# Nanobody design against BgtAcSP-30091

The target is BgtAcSP-30091 from Blumeria graminis: MKISLIASIVTGLSFLKPMVAHMVFCGIQEVSMDNVRNVARVQWDIELESVHTHYNGKFPRNIRLDPKYGEGPFRGYPVNTHFAIYEGPASFIFLVVSNKDLSVLKLYYTFAGGYEECPLE

The starting nanobody, numbered sequentially along its chain: QVQLQESGGGLVQAGGSLRLSCAASGTIYEIKMAGWYRQAPGKERELVASINSGGSTEYADSVKGRFTISRDNAKNTVYLQMNSLKPEDTAVYYCAVNATTRSNPSRSGLYWGQGTQVTVSS

Predicted starting complex, target first:
């Protein structure tokens, strides 16, 4: 009976939550929060400063944050607007900063030679 | 509530110029950043120009030197001056505005225009 298998899939409400992409905006650009969290996690498996940019950057990079945000250590890594992990050396728009367990997760965007923080919910 | 009204699109010959306007109305408190996207048929939307609250600008390489973004904060209006137009510039152009409102001045939102067609004939 094929109907019972299909009915089981359809009745799982918790099954639907992971399928919905969560987009946030930063400046006037949108980025997937699933991608941001993925990069925040993956950067901790990449050797520090092993990825180089044209703009005199090396990533992942140790980052200092105000202690009010939580416990470090913190690292920063570029986030592409698509699902590929940044490999350098091209310009990037977003930088994620996190500690290893992601209890601290911050997103920044680059504009005109500087960084501005993206409010996250 | 914020509404964006784009104008200034149309048909122009290659080498010509157009000026797009994006008038933001409603309960705007502050425009933090604004920009212009374009989307040609069968292509993904791309950011062509952006301007922040301090007046700093960035441009896509394909339009640098030909397009100029500017803003008039008194009118809550954003402009895109497009010079030396090429057939490759043919697209629907969308204004995007990151702004706070009087009802929520501490948290910004992203607002989009409905688009204006630019067609550059050879």
């Amino acid at each position: 009976m094929k109907i019972s298998l299909i009915a089981s899939i359809v009745t799982g409400l918790s099954f639907l939550k992971p399928m919905v992409a969560h987009m946030v905006f930063c400046g006037i650009q949108e980025v997937s929060m699933d991608n941001v969290r993925n990069v925040a996690r993956v950067q901790w498996d990449i050797e520090l400063e092993s990825v180089h940019t044209h703009y005199n950057g090396k990533f992942p990079r140790n980052i200092r944050l105000d202690p009010k945000y939580g416990e470090g250590p913190f690292r920063g890594y570029p986030v592409n607007t698509h699902f590929a992990i940044y490999e350098g050396p091209a310009s990037f728009i977003f930088l994620v900063v996190s500690n290893k367990d992601l209890s601290v997760l911050k997103l920044y965007y680059t504009f005109a030679g500087g960084y501005e923080e993206c409010p996250l919910e | 509530q914020v509404q964006l009204q784009e104008s200034g699109g149309g048909l122009v010959q290659a080498g010509g110029s157009l000026r797009l306007s994006c008038a933001a109305s409603g309960t705007i408190y502050e425009i933090k950043m604004a920009g212009w996207y374009r989307q040609a048929p069968g292509k993904e939307r791309e950011l062509v120009a952006s301007i922040n609250s301090g007046g700093s600008t960035e441009y896509a390489d394909s339009v640098k030197g030909r397009f100029t973004i500017s803003r008039d904060n008194a009118k809550n209006t954003v402009y895109l001056q497009m010079n030396s137009l090429k057939p490759e510039d043919t697209a629907v152009y969308y204004c995007a505005v990151n702004a706070t409102t009087r009802s929520n001045p501490s948290r910004s939102g992203l607002y989009w225009g409905q688009g204006t067609q630019v067609t550059v004939s050879s």

All structures and effects on binding described here are computed predictions, not laboratory measurements.

Trial 1. G35→K in CDR1 is paired with S108→P in CDR3. G35 grazes the target's I28, and S108 grazes its F25. Predicted affinity falls sharply, and the variant cannot be placed reliably. Lysine may be too long and charged to sit beside I28, or proline may distort CDR3; the two effects cannot be separated.

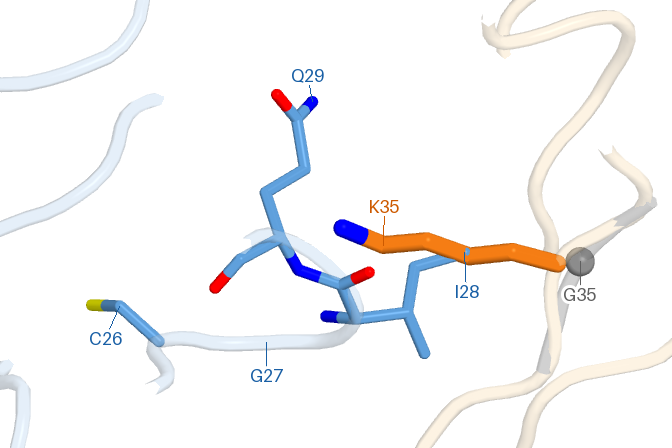
G35→K laid onto the earlier pose near target G27, I28 and Q29, with the old residue gray, the new one orange and the target blue. These views use one predicted model apiece and draw its polar contacts as dashes; the text follows the consensus of the predictions, so the two can differ.

Trial 2. E58→G removes a CDR2 side chain that lies against the target's F111 and hydrogen-bonds to the backbone of its A112. Predicted binding is reduced, and the pose becomes uncertain. Glycine can supply neither side-chain contact and may also loosen the binder's backbone, so the starting design remains the current lead.

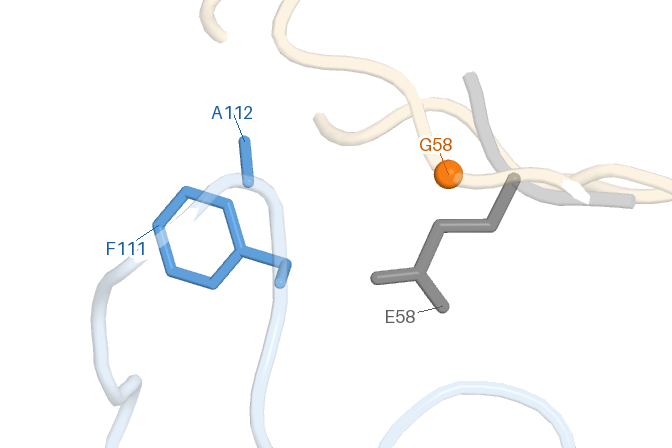
E58→G beside target F111 and A112.

Trial 3. M33→I changes a CDR1 residue that rests on target G27, I28, Y109 and F111. The modelled interaction gets stronger, and this variant becomes the current lead. The pose shifts, with I33 trading target F111 for I93. Binder K32 now lies against F111 and forms a salt bridge with target E116, while binder N52 bonds to the backbone of target T110. Binder E58 leaves F111 and A112, and binder L110 leaves target E30. A shorter, branched side chain may suit this hydrophobic patch, though the benefit could come from the wider rearrangement.

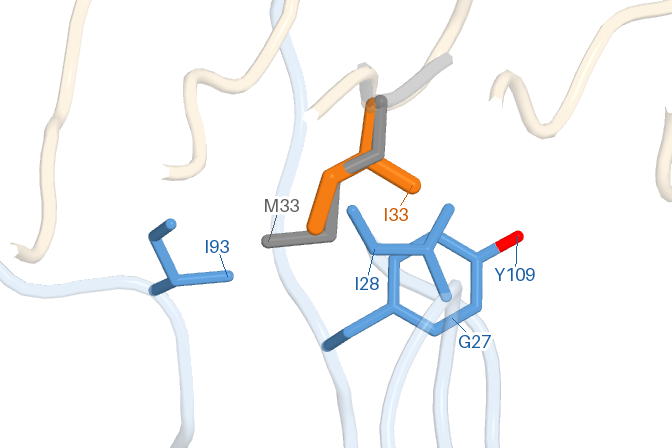
M33→I among target G27, I28, I93 and Y109, with the old binder laid onto the new pose.

Trial 4. G35→F comes with I51→V in CDR2. The old residues make only marginal contact, with target I28 and I93 respectively. The pair is computed to be strongly unfavorable and yields no dependable pose. Crowding by the phenyl ring is a likelier cause than the loss of one methyl group at 51, but neither mutation is isolated here.

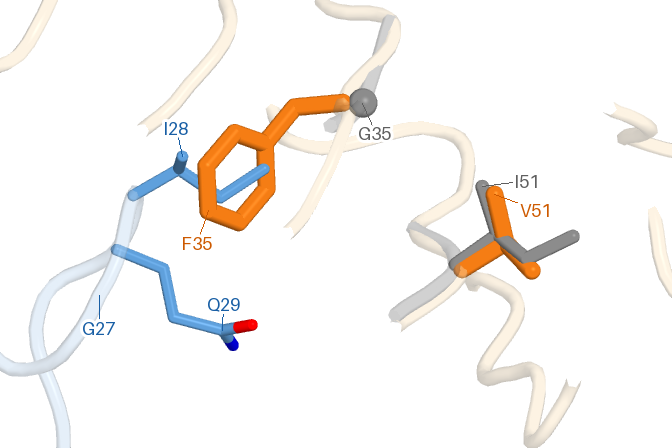
G35→F and I51→V laid onto the earlier pose, near target G27, I28 and Q29.

Trial 5. E58→Y is combined with A96→M in CDR3. In the current lead, E58 hydrogen-bonds to target T81 and lies against I93 and F94, while A96 just reaches target I28. Predicted binding is greatly reduced, with no convincing placement. Tyrosine may be unable to reproduce the glutamate's polar contact, although the longer methionine could also contribute.

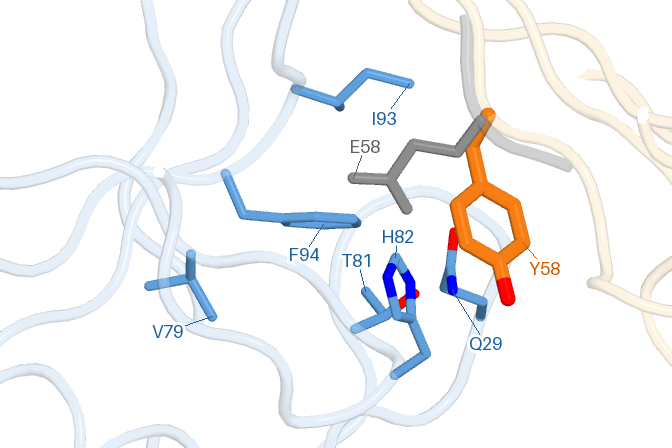
E58→Y laid onto the earlier pose, near target T81, H82, I93 and F94.

Trial 6. S56→G in CDR2 accompanies L110→Y in CDR3. S56 hydrogen-bonds to the backbone of target F92, and L110 rests on target F25 and I28. Predicted affinity rises substantially, and both mutations enter the current lead. Y110 keeps the hydrophobic contacts and adds a bond to the backbone of target G27, which binder N98 gives up. G56 only brushes target S91, F92 and I93, but binder N52 takes over the F92 bond, and binder S50 now touches target I28 and bonds to Q29. Tyrosine offers both a nonpolar face and a hydroxyl, and glycine may let CDR2 settle closer; neither can be credited alone.

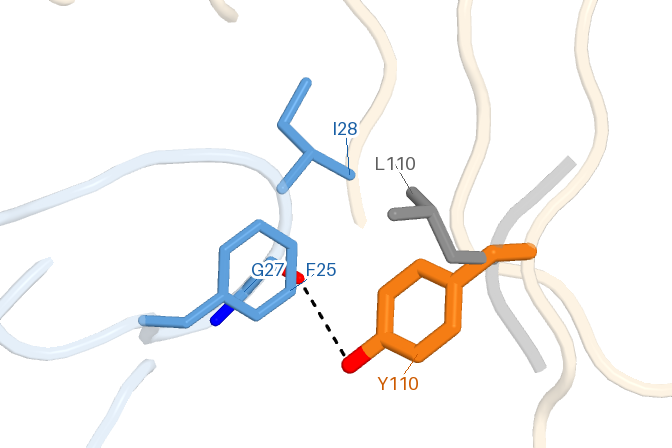
L110→Y beside target F25, G27 and I28.

Trial 7. G54→D and G56→N give side chains to two CDR2 glycines. The backbone of G54 bonds to target S91, and G56 skims target S91, F92 and I93. The modelled interaction gets much weaker. D54 touches target A112, while N56 meets S91 and bonds to the F92 backbone. Binder K32, T57 and N98 gain contacts, but N52 loses its F92 bond and S50 loses target I28 and Q29. The added side chains seem to displace a better arrangement of the loop.

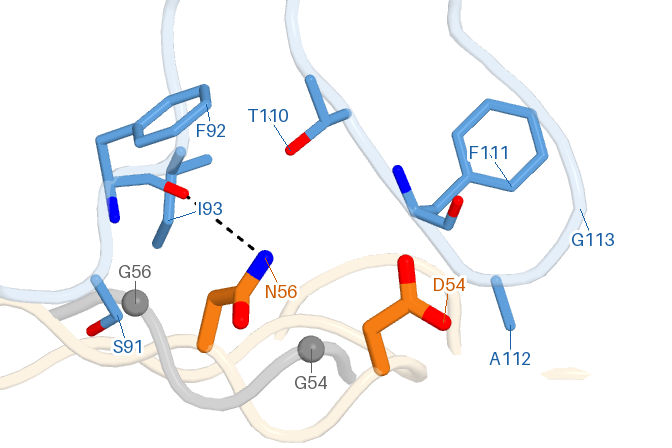
G54→D and G56→N near target S91, F92, I93 and A112.

Trial 8. S50→N and N52→D both alter CDR2. S50 touches target I28 and bonds to Q29. N52 lies against target I93 and F111, bonding to the backbones of F92 and T110 and to the T110 side chain. Predicted affinity drops steeply, and no reliable complex emerges. Aspartate lacks the amide that can donate hydrogen bonds to backbone carbonyls, a plausible cause, though N50 may also crowd its site.

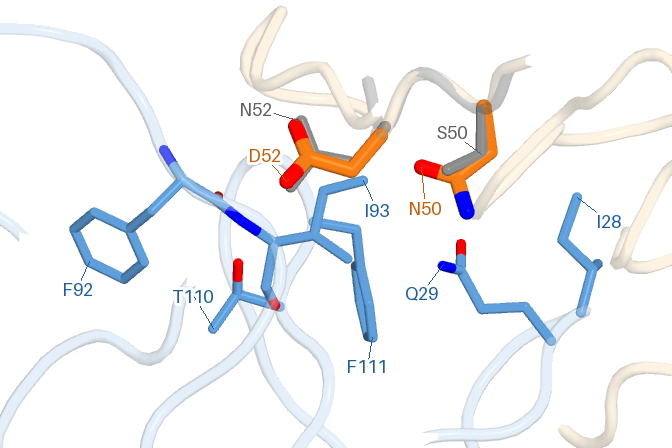
S50→N and N52→D laid onto the earlier pose, near target I28, Q29, F92 and T110.

Trial 9. G54→V replaces the glycine whose backbone bonds to target S91. Predicted binding is essentially unchanged, and the current lead keeps glycine. V54 preserves the bond and adds contact with target A112, so there appears to be room for a small nonpolar group, with no clear reward.

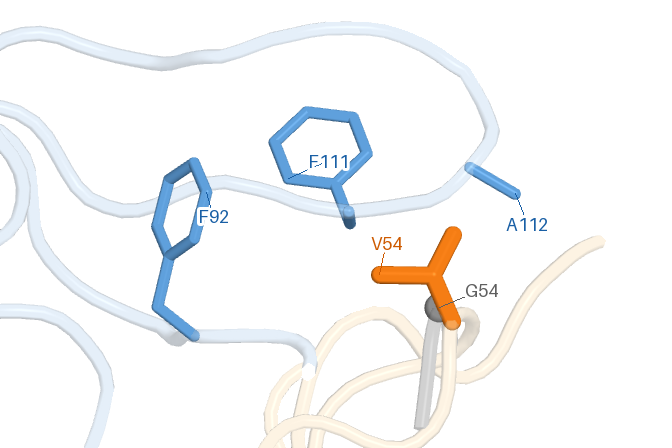
G54→V near target F92, F111 and A112.

Trial 10. G35→F is now made alone, at the glycine that grazes target I28. It is computed to be highly unfavorable, again without a trustworthy pose. Phenylalanine is therefore enough to account for the result of trial 4, probably because the gap beside I28 cannot hold a ring.

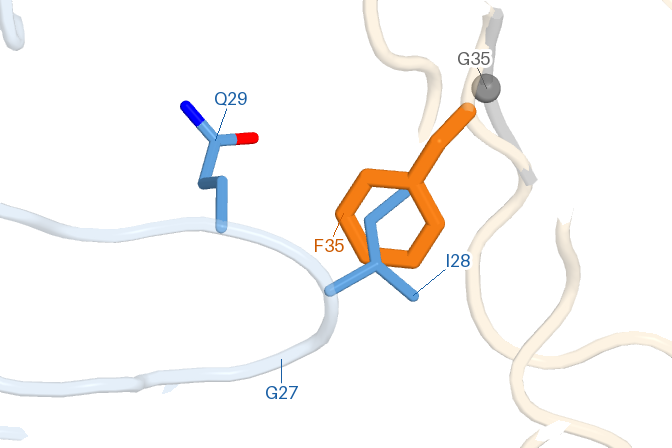
G35→F laid onto the earlier pose, near target G27, I28 and Q29.

Trial 11. I33→K changes the residue seated on target G27, I28 and Y109. Predicted affinity falls a long way, and the binder has no well-defined placement. This patch accommodates methionine and isoleucine, so the likely problem is burying a charge among nonpolar groups.

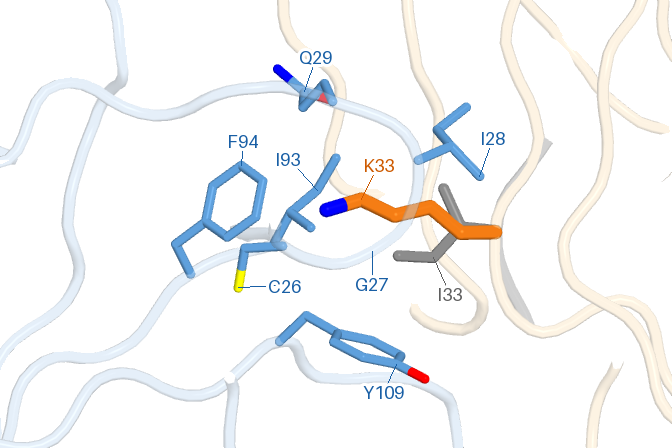
I33→K laid onto the earlier pose, near target G27, I28, I93 and Y109.

Trial 12. T57→L in CDR2 is paired with Y110→N. T57 lightly touches target S91 and I93, while Y110 covers target F25 and I28 and bonds to the G27 backbone. The modelled interaction gets weaker. L57 remains peripheral, and N110 keeps the bond but loses the hydrophobic contacts. Binder N98 gains target Y109, while binder I33, S50 and G54 lose their contacts with target G27, I28 and S91 respectively. The hydrogen bond alone may not replace the ring, though L57 could share the cost.

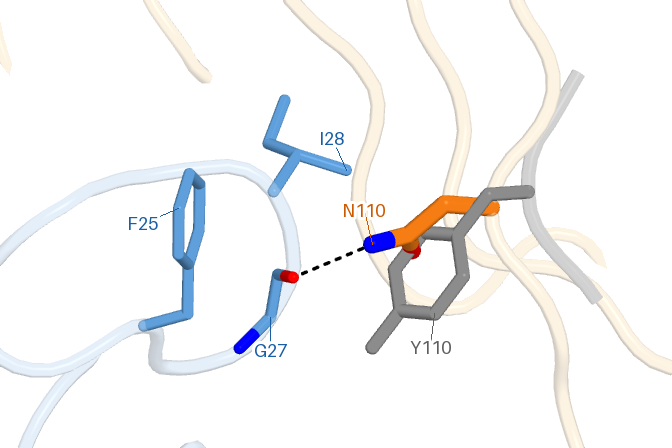
Y110→N beside target F25, G27 and I28.

Trial 13. S53→N and G56→L enlarge two CDR2 residues. S53 bonds to the backbone of target A112, and G56 brushes target S91, F92 and I93. Predicted binding is severely reduced, leaving the pose unresolved. Either larger side chain could push the loop away from the target backbone.

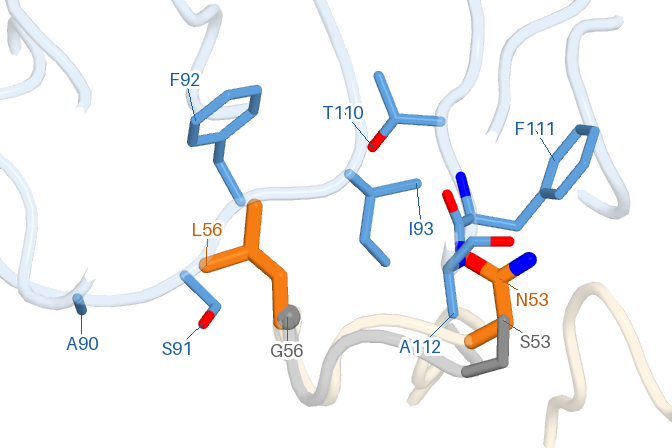
S53→N and G56→L laid onto the earlier pose, near target S91, F92, I93 and A112.

Trial 14. A96→L extends a residue that only just reaches target I28. Predicted affinity stays about level, and alanine is retained. L96 makes fuller contact with I28, and binder I33 gains target I93; these contacts do not explain the lack of benefit. Tolerance of leucine suggests that E58→Y was the larger problem in trial 5, without proving it.

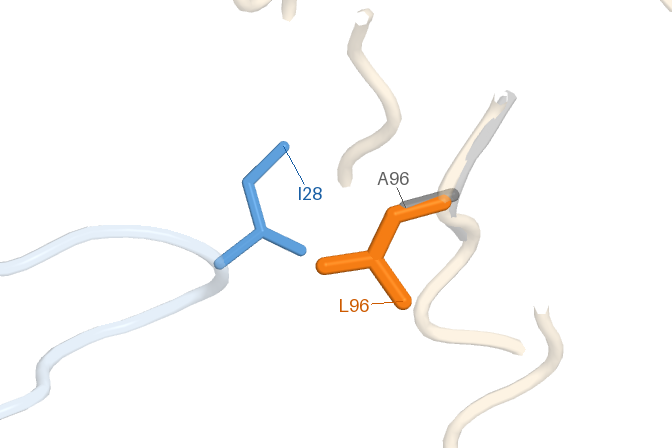
A96→L beside target I28, with the old binder laid onto the new pose.

Trial 15. G56→N is made alone, where glycine skims target S91, F92 and I93. The mutation is computed to be unfavorable. N56 rests on S91, and the surroundings change as in trial 7: binder K32, T57 and N98 gain contacts, while S50 loses target I28 and Q29 and N52 loses its F92 bond. A side chain at 56 probably hinders the close fit of CDR2. The larger loss in trial 7 suggests that D54 adds a penalty of its own.

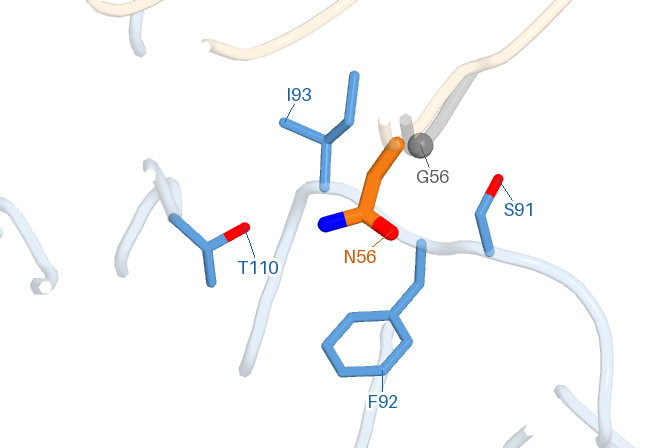
G56→N near target S91, F92, I93 and T110.

Trial 16. N52→T replaces the asparagine that bonds to target F92 and T110 and lies against I93 and F111. The modelled interaction becomes far weaker, with no credible pose. Threonine is polar but shorter and branched, and probably cannot bridge both backbone segments. Together with trial 8, this points to a need for the amide.

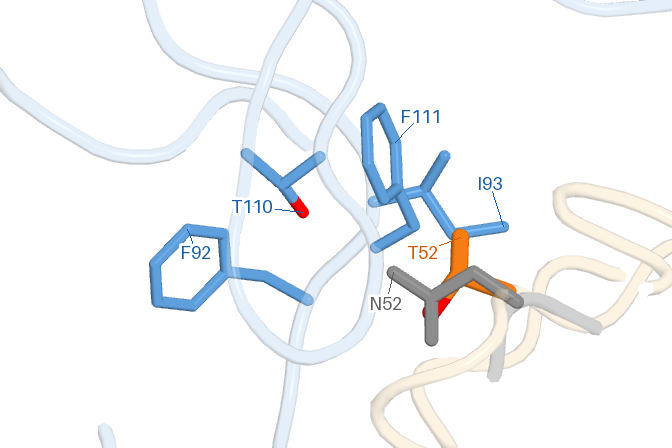
N52→T laid onto the earlier pose, among target F92, I93, T110 and F111.

Trial 17. K32→L in CDR1 comes with G54→R. K32 lies against target F111 and pairs with E116, and the G54 backbone bonds to target S91. Predicted affinity falls heavily, and the variant cannot be positioned with confidence. Leucine cannot form the salt bridge, and arginine may be too large for a site that accepts valine; either could be responsible.

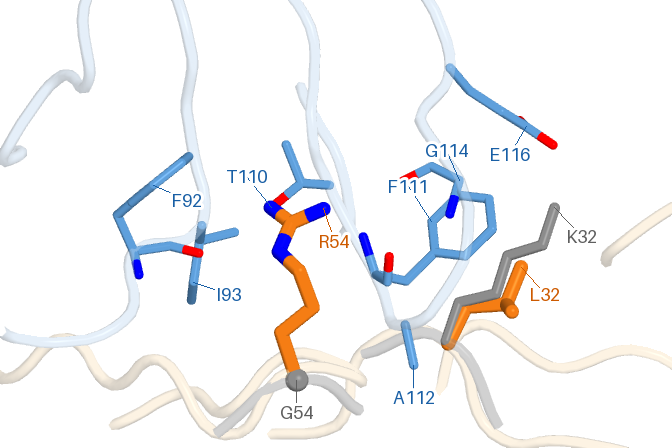
K32→L and G54→R laid onto the earlier pose, near target F92, F111, A112 and E116.

Trial 18. G35→A adds a methyl group to the residue that grazes target I28. Predicted binding is improved, and the mutation joins the current lead. A35 now sits against I28, binder S50 gives up its own contact there, and binder N98 regains its bond to the backbone of target G27. A methyl group seems to fill a gap too small for phenylalanine, and perhaps for lysine.

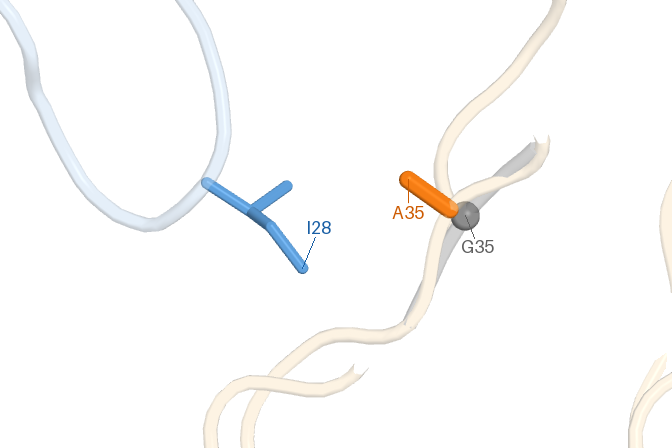
G35→A beside target I28.

The best design overall carries M33→I, G35→A, S56→G and L110→Y. Its interface is modelled with confidence, and its predicted binding is far stronger than that of the start.

Final sequence: QVQLQESGGGLVQAGGSLRLSCAASGTIYEIKIAAWYRQAPGKERELVASINSGGGTEYADSVKGRFTISRDNAKNTVYLQMNSLKPEDTAVYYCAVNATTRSNPSRSGYYWGQGTQVTVSS

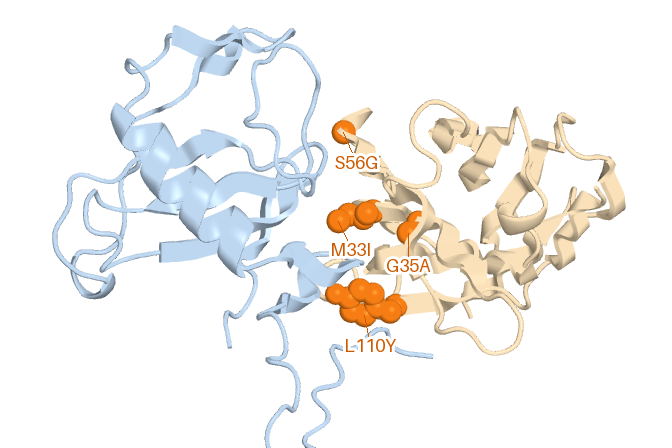
The whole final complex, with the target pale blue, the binder pale orange and the side chains that differ from the start as orange spheres.

Around the target's F25, G27, I28 and Y109, the predictions favor closely fitted nonpolar side chains: isoleucine at binder position 33, alanine at 35, and alanine or leucine at 96. They also favor tyrosine at 110, which covers F25 and bonds to the G27 backbone, although it was introduced only together with G56. Binder Y37 and N98 add bonds to the backbone of this stretch, and binder L47 and S50 engage target Q29.

Along target S91 to I93 and T110 to A112, the predictions favor a compact CDR2 that bonds to the target backbone, with asparagine at 52, serine retained at 53, glycine or valine at 54 and glycine at 56. At the edges, the best design keeps binder K32 paired with target E116, E58 bonded to target T81 and K64 bonded to target H82, though the individual worth of these contacts is not established. The predictions argue against a charge at 33, bulk at 35, replacing N52 and enlarging 56. Extra contacts at 54 and 96 bring no predicted gain, so fit appears to matter more than added surface.